User: The target is limonene-1,2-epoxide hydrolase from an unclassified Mycobacterium.

Target sequence: MTDHPHAASALKFFDAWNTDFPTMCASFHEYFAEDAIWWNTPVFPQVHGVDEAYEQILRPSNESSLAMDRIHVETLNIAQVGNLVYNERIDHIIRADGSVALSIPICGVIEFNEDGLIKHFRDYCDTTALVAAMAGDQ

Starting minibinder: GESLEEVLKRLAEAYKEFLGSEVSSKNFRKLSKVMTAFIRVYKESGIESEDLEELAGDVRDIQMKMYKDREKIKDAVKSSLKKVEKIL

Here is the predicted structure of the unmutated complex.
């Protein structure tokens, strides 16, 4: 019996990122509401729904110099308040060969809807290294 | 945890259910949970098998078809179901 079902769901969502890129992509279909909004940093536009999340965030992260294959999420702190899950984590972005492309400390908030799906996914982090890594040798 | 044989049976059933339903995010969500479970159980098993590796490839292809080539997803699922049934 889970006293904090949304926190548990968030951890399972993060855990799904650590298998391979197709499984990470599939996790967004599993956990996002149809009207979900993902704001992956203040410097990027908000994306709406799973198709935008794939085209604007997941696919470019995989196909750029970053070469993201999976993410090992190191969760430092997590707390549920109502339908909100506050989390402090480090996203270790891992390439297919097992090397770590980048490690990003993140503080974020996940808002769940009444069906237990993610309605709003907000990540706050320093994007300098991420932007440089995705751009490669411009 | 769930054994490899148990998750393969669930995968076959999830494939059959999906083939009988409309292609949508909601119906795919049910299938996706089982496909993800199979990948996890297979990875944790440490078993090296060409048949299971081909099946894992099918799963990864199906996972991506919801983003691209949705019109081909049922053919991919049907083909993969035959492989699961042969393994079982």
């Amino acid at each position: 019996m889970t006293d904090h079902p949304h926190a548990a769901s968030a951890l399972k969502f993060f855990d799904a990122w650590n298998t391979d890129f197709p499984t990470m992509c599939a996790s967004f279909h599993e956990y996002f509401a149809e009207d979900a909004i993902w704001w992956n940093t203040p410097v990027f536009p908000q994306v709406h729904g799973v198709d935008e999340a794939y085209e604007q965030i997941l696919r470019p992260s995989n196909e750029s110099s970053l070469a993201m294959d999976r993410i090992h999420v190191e969760t430092l702190n997590i707390a549920q308040v109502g339908n909100l899950v506050y989390n402090e984590r480090i996203d270790h972005i891992i390439r297919a060969d097992g090397s770590v492309a980048l490690s990003i400390p993140i503080c974020g908030v996940i808002e769940f809807n009444e069906d237990g799906l993610i309605k709003h996914f907000r990540d706050y982090c320093d994007t300098t290294a991420l932007v440089a890594a995705m751009a490669g040798d411009q | 945890g769930e054994s490899l044989e148990e998750v393969l049976k669930r995968l076959a059933e999830a494939y059959k259910e999906f083939l009988g339903s409309e292609v949508s995010s909601k119906n795919f969500r049910k299938l996706s949970k089982v496909m993800t479970a199979f990948i996890r159980v297979y990875k944790e098993s440490g078993i090296e098998s060409e048949d299971l590796e081909e099946l894992a490839g099918d799963v990864r292809d199906i996972q991506m078809k919801m983003y691209k080539d949705r019109e081909k997803i049922k053919d991919a699922v049907k083909s993969s179901l035959k492989k699961v049934e042969k393994i079982l």

All structures and binding changes here are computed, not measured.

Should I prioritize p.Met66Phe? Binder Met66 rests against target His29.

Reply: No, predicted binding falls. No reliable pose emerges, perhaps because a rigid ring fits less readily than flexible methionine.

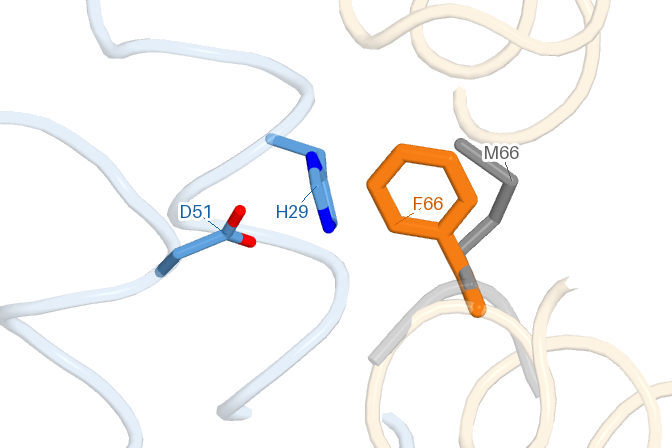
The p.Met66Phe site near His29 and Asp51, with the old side chain gray, the new one orange and target residues blue. Dashes in these pictures mark polar contacts in a single prediction; only those that persist from model to model count as bonds in the text.

User: Does p.Tyr67Leu weaken or strengthen association? Tyr67 hydrogen-bonds to the target's Cys25 backbone and packs against Cys25, His29, Val50 and Tyr54.

Reply: It weakens it in the model, leaving the placement uncertain. Leucine lacks the hydroxyl and probably cannot span that patch.

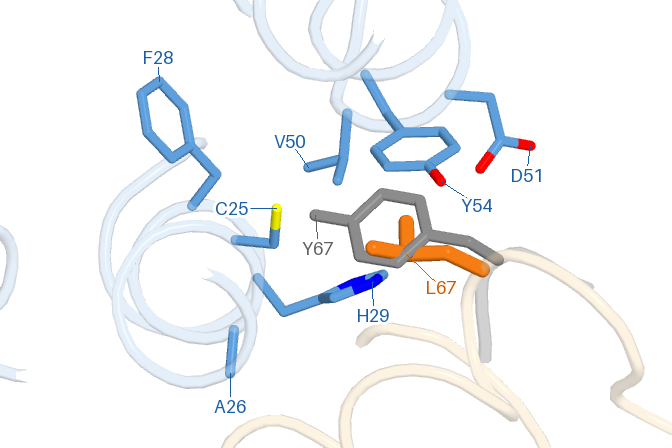
The p.Tyr67Leu site with target Cys25, His29, Val50 and Tyr54.

User: Met64 touches target Pro22, Cys25 and Tyr54. If I introduce p.Met64Phe, does binding go down?

Reply: Yes, it is predicted to drop, with no dependable pose. The ring may be too bulky here.

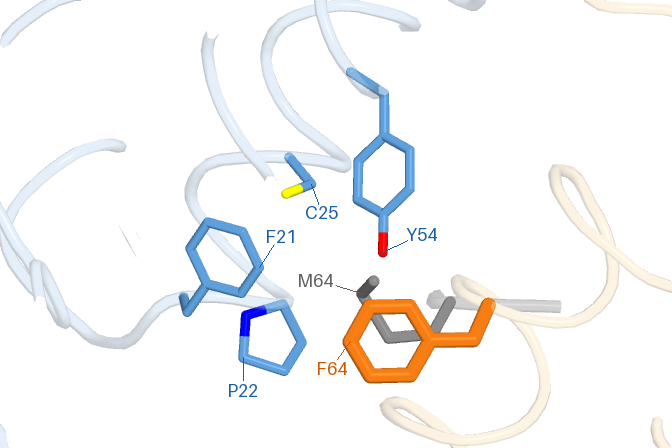
The p.Met64Phe site with target Phe21, Pro22, Cys25 and Tyr54.

User: Would p.Phe28Leu/p.Arg70Phe beat the running best? Binder Phe28 contacts target His29, and binder Arg70 forms a salt bridge with target Asp51.

Reply: Probably not; it falls short in the prediction and has no clear placement. Losing the charge pair could matter, but neither substitution is isolated.

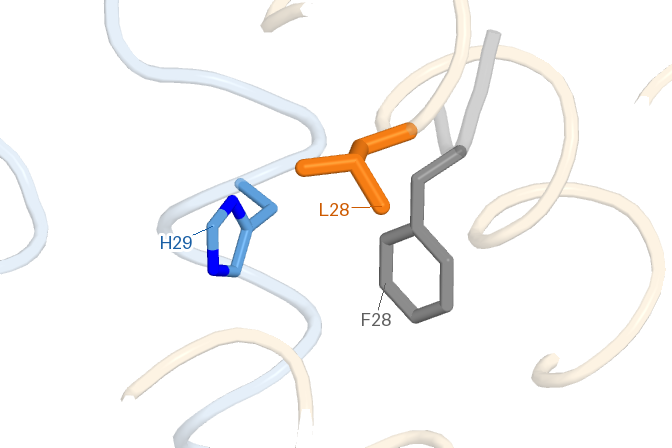
The p.Phe28Leu site with target His29.

User: Should I prioritize p.Tyr67Arg, replacing the tyrosine that lies across target Cys25, His29, Val50 and Tyr54?

Reply: No, computed binding falls and the pose is unresolved. Like leucine, arginine probably cannot reproduce the ring's packing and hydrogen bond together.

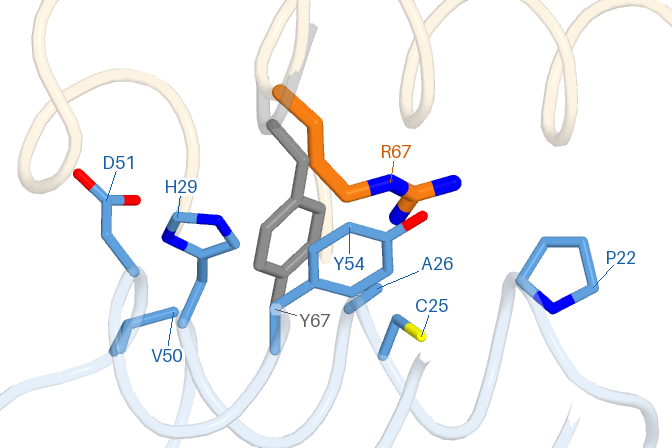
The p.Tyr67Arg variant overlaid on the earlier pose, with target Cys25, His29, Val50 and Tyr54.

User: What does p.Lys43Leu/p.Met64Arg do to association? Lys43 only grazes target Thr19, while Met64 meets Pro22, Cys25 and Tyr54.

Reply: It is predicted to weaken it, with no trustworthy pose. A charge on that largely nonpolar patch may be costly, though either substitution could be responsible.

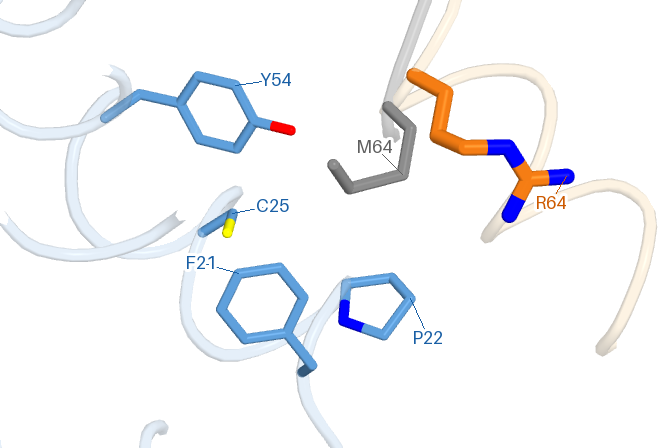
The p.Met64Arg site overlaid on the earlier pose, with target Pro22, Cys25 and Tyr54.

User: Gln63 lies against target Pro22 and Ala26, and binder Arg70 pairs with Asp51. Does binding go down with p.Gln63Asn/p.Arg70Glu?

Reply: Yes, modelled binding drops and the placement is unclear. Glutamate could repel Asp51 and asparagine may be too short, but their effects cannot be separated.

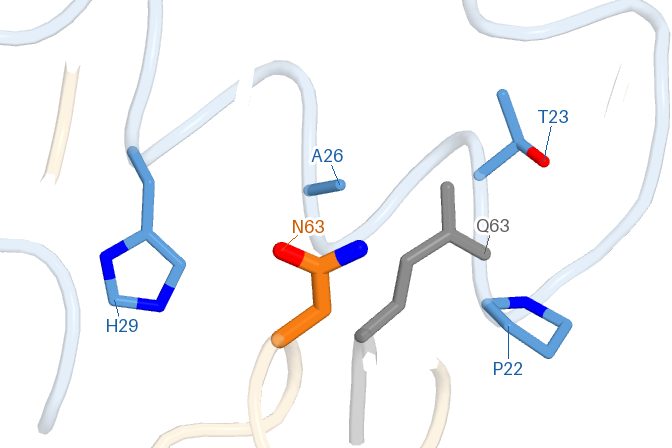
The p.Gln63Asn site with target Pro22, Thr23 and Ala26.

User: Would p.Lys43His/p.Tyr67Leu beat the running best? It replaces the lysine brushing target Thr19 and the tyrosine bonded to Cys25's backbone.

Reply: Probably not; predicted binding is weaker, without a convincing pose. Leu67 also loses on its own, so this says little about His43.

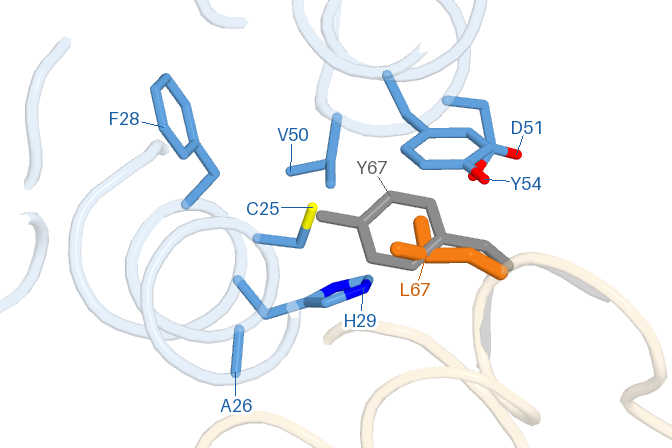
The p.Tyr67Leu site with target Cys25, His29, Val50 and Tyr54.

User: Should I prioritize p.Met64Leu, at the methionine contacting target Pro22, Cys25 and Tyr54?

Reply: Yes, predicted binding rises sharply, and this candidate becomes the running best. Leu64 keeps Pro22 and Cys25 but leaves Tyr54. Elsewhere, binder Thr36 gains target Thr23, Ile39 gains Thr19, and Arg40 hydrogen-bonds to Asp15's backbone. The shorter nonpolar side chain may let the neighboring helix settle closer.

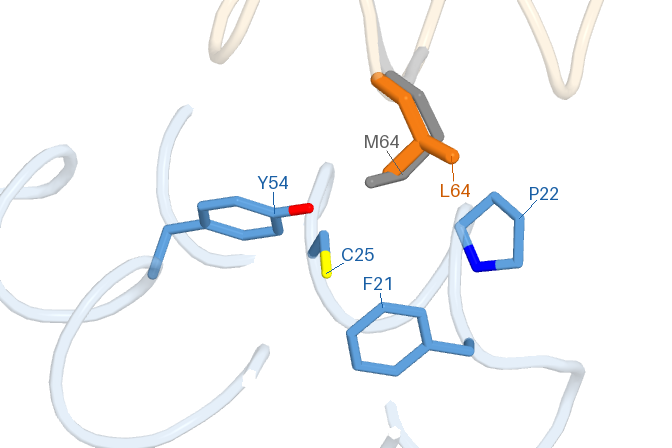
The p.Met64Leu site with target Phe21, Pro22, Cys25 and Tyr54.

User: Does p.Arg60Tyr/p.Leu64Lys weaken or strengthen association? Arg60 forms a salt bridge with target Asp20 and touches Pro22; Leu64 touches Pro22 and Cys25.

Reply: It weakens it greatly in the model, and no credible pose remains. Removing a salt bridge and putting a charge on a nonpolar patch could both contribute.

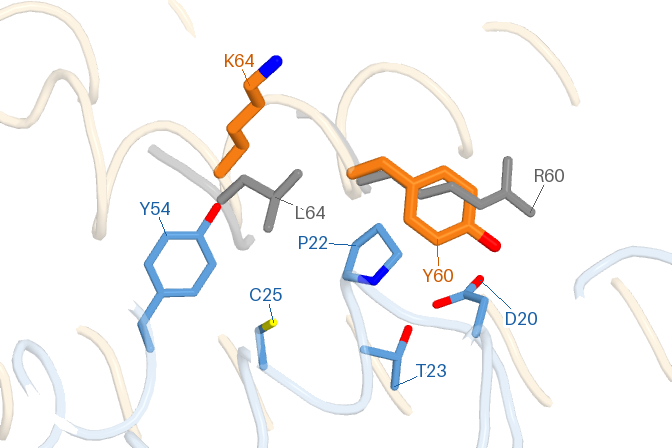
The p.Arg60Tyr/p.Leu64Lys variant overlaid on the earlier pose, with target Asp20, Pro22 and Cys25.

User: Gln63 now touches target Pro22, Thr23 and Ala26, and hydrogen-bonds to Thr23. Does p.Gln63Leu lower binding?

Reply: Yes, it is expected to drop. Leu63 keeps Pro22 and Thr23 but loses Ala26 and the hydrogen bond. Binder Ile39 gains target Thr23 and Lys68 gains Tyr54, while Ser25 loses its bond to His29 and Arg29 loses Phe32 and Leu117. Glutamine's polar tip probably helps position the binder.

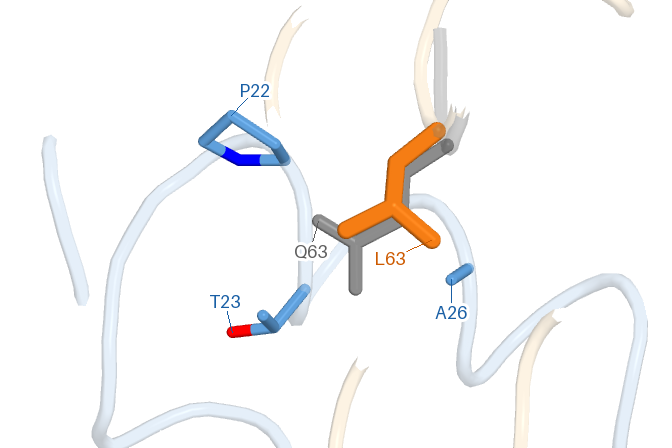
The p.Gln63Leu site with target Pro22, Thr23 and Ala26.

User: Would p.Arg40Gln beat the running best? Arg40 packs against and hydrogen-bonds to target Asp15 and Thr19, and forms a salt bridge with Asp15.

Reply: Most likely, yes, by a wide predicted margin, so it joins Leu64 in the running best. Gln40 keeps only a hydrogen bond to Thr19, and binder Lys68 gains target Tyr54. The contacts do not readily explain the gain, though a smaller neutral residue may fit more easily.

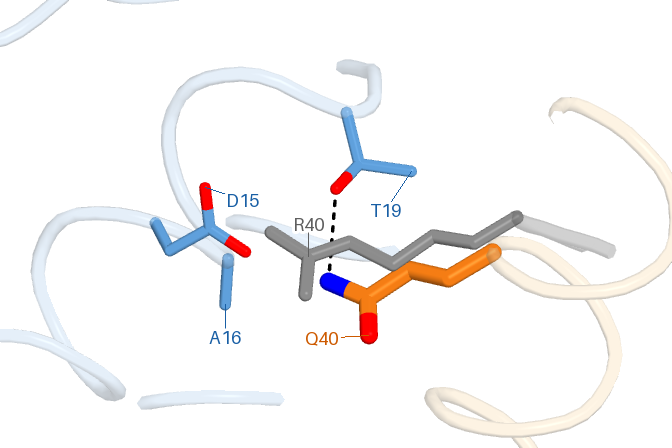
The p.Arg40Gln site with target Asp15, Ala16 and Thr19.

User: Should I prioritize p.Leu64Tyr? Leu64 sits against target Pro22 and Cys25.

Reply: No, computed binding falls steeply, with no reliable placement. Together with the phenylalanine result, this suggests too little room for an aromatic ring.

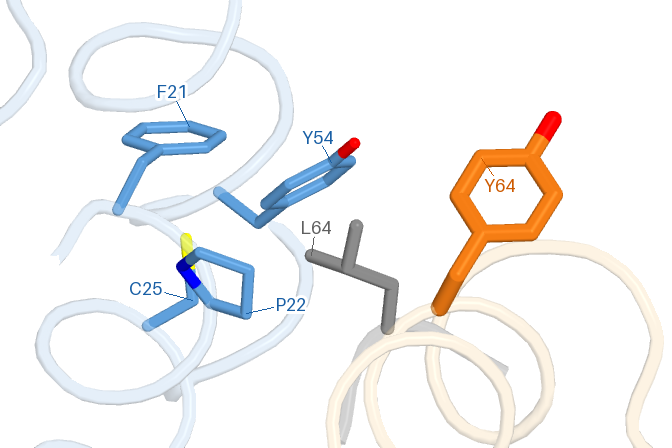
The p.Leu64Tyr variant overlaid on the earlier pose, with target Phe21, Pro22, Cys25 and Tyr54.

User: Does p.Phe28Met/p.Thr36Val weaken or strengthen association? Binder Phe28 touches target His29; Thr36 touches Thr23 and hydrogen-bonds to Glu30.

Reply: It strengthens it greatly in the prediction, and both substitutions enter the running best. Met28 keeps His29, while Val36 packs against Thr23 and Ala26. Binder Ser25 gains target Glu34, Ser32 gains Ala26, and Ile39 gains Thr23. Hydrogen bonds disappear from position 36 and Ser32 to Glu30, from Arg29 to His29's backbone, and from Gln40 to Thr19. Better nonpolar packing may outweigh them, but neither substitution can be credited alone.

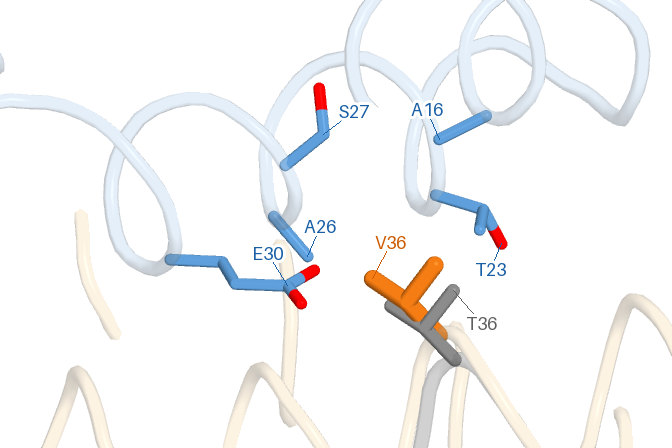
The p.Thr36Val site with target Thr23, Ala26 and Glu30.

User: Gln63 contacts target Pro22, Thr23 and Ala26, now bonding to both Thr23's side chain and its backbone. Does binding go down with p.Gln63Phe?

Reply: Yes, predicted binding drops sharply. Phe63 touches the same residues but makes neither hydrogen bond. Binder Ser32 and Val36 lose target Ala26, and Ile39 loses Thr19. As with leucine, packing apparently cannot replace the amide, and the ring may also push the neighboring helix away.

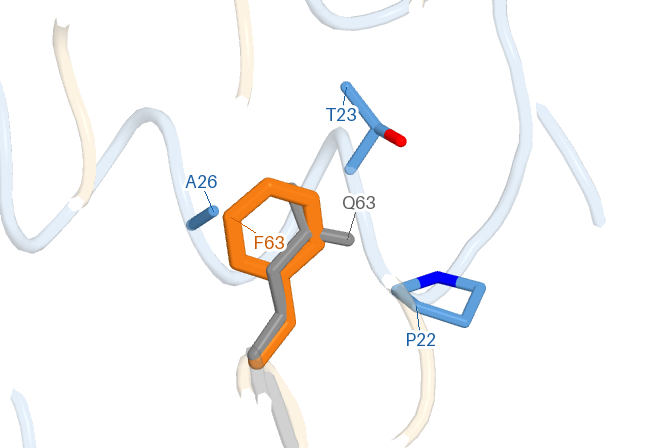
The p.Gln63Phe site with target Pro22, Thr23 and Ala26.

User: Would p.Lys43Pro/p.Gln63Arg beat the running best? Lys43 now hydrogen-bonds to the backbone of target Asn18 and Thr19, near the like-charged target Arg70. Gln63 bonds to Thr23.

Reply: Probably not; it falls far short in the model, with no dependable pose. Proline cannot donate those bonds and may distort the helix, while arginine may not fit glutamine's place. Either could be responsible.

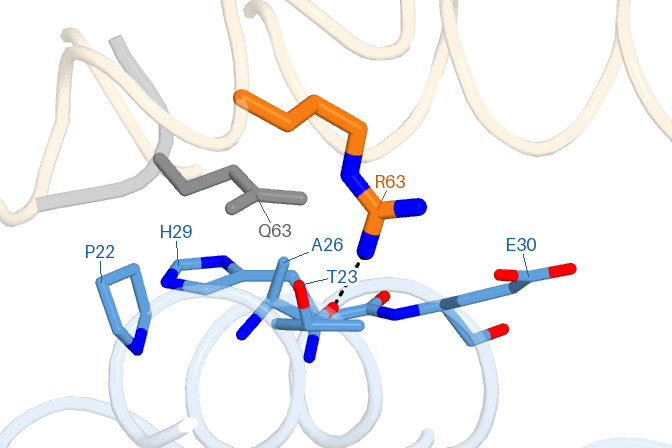
The p.Gln63Arg site with target Pro22, Thr23 and Ala26.

User: Which design is best overall, and what does this target want?

Reply: The best carries p.Phe28Met/p.Thr36Val/p.Arg40Gln/p.Met64Leu. It has a confidently modelled interface and is predicted to bind far better than the start.

Final sequence: GESLEEVLKRLAEAYKEFLGSEVSSKNMRKLSKVMVAFIQVYKESGIESEDLEELAGDVRDIQLKMYKDREKIKDAVKSSLKKVEKIL

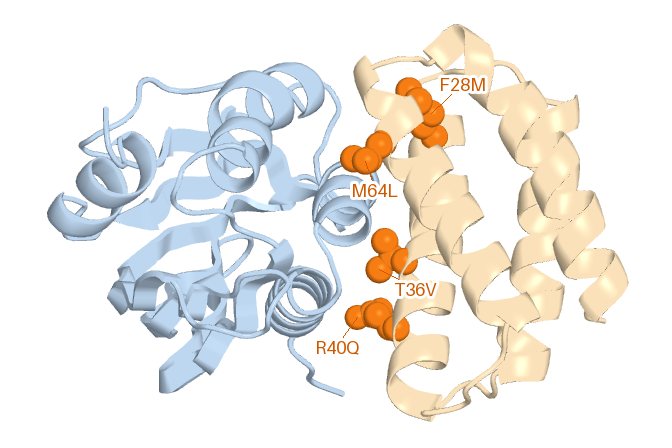
The final complex, with the target pale blue, the binder pale orange and the substituted side chains as orange spheres.

The predictions favor an interface carried by binder positions 63, 64 and 67. They favor glutamine at 63 to bond with target Thr23, compact nonpolar leucine at 64, now against Phe21 and Pro22, and tyrosine at 67 to cover Cys25, His29, Val50 and Tyr54.

On the neighboring helix, they favor neutral Gln40, which bonds to target Asp15 in the final design. Met28 against His29 and Val36 against Thr23 and Ala26 are favored as a pair. Binder Arg60 and Arg70, opposite Asp20 and Asp51, seem worth keeping, as does Lys43, though none is changed alone.

The predictions argue against aromatic rings at 63, 64 and 66, leucine at 63, and leucine or arginine at 67. Less certainly, they also disfavor positive charge at 64.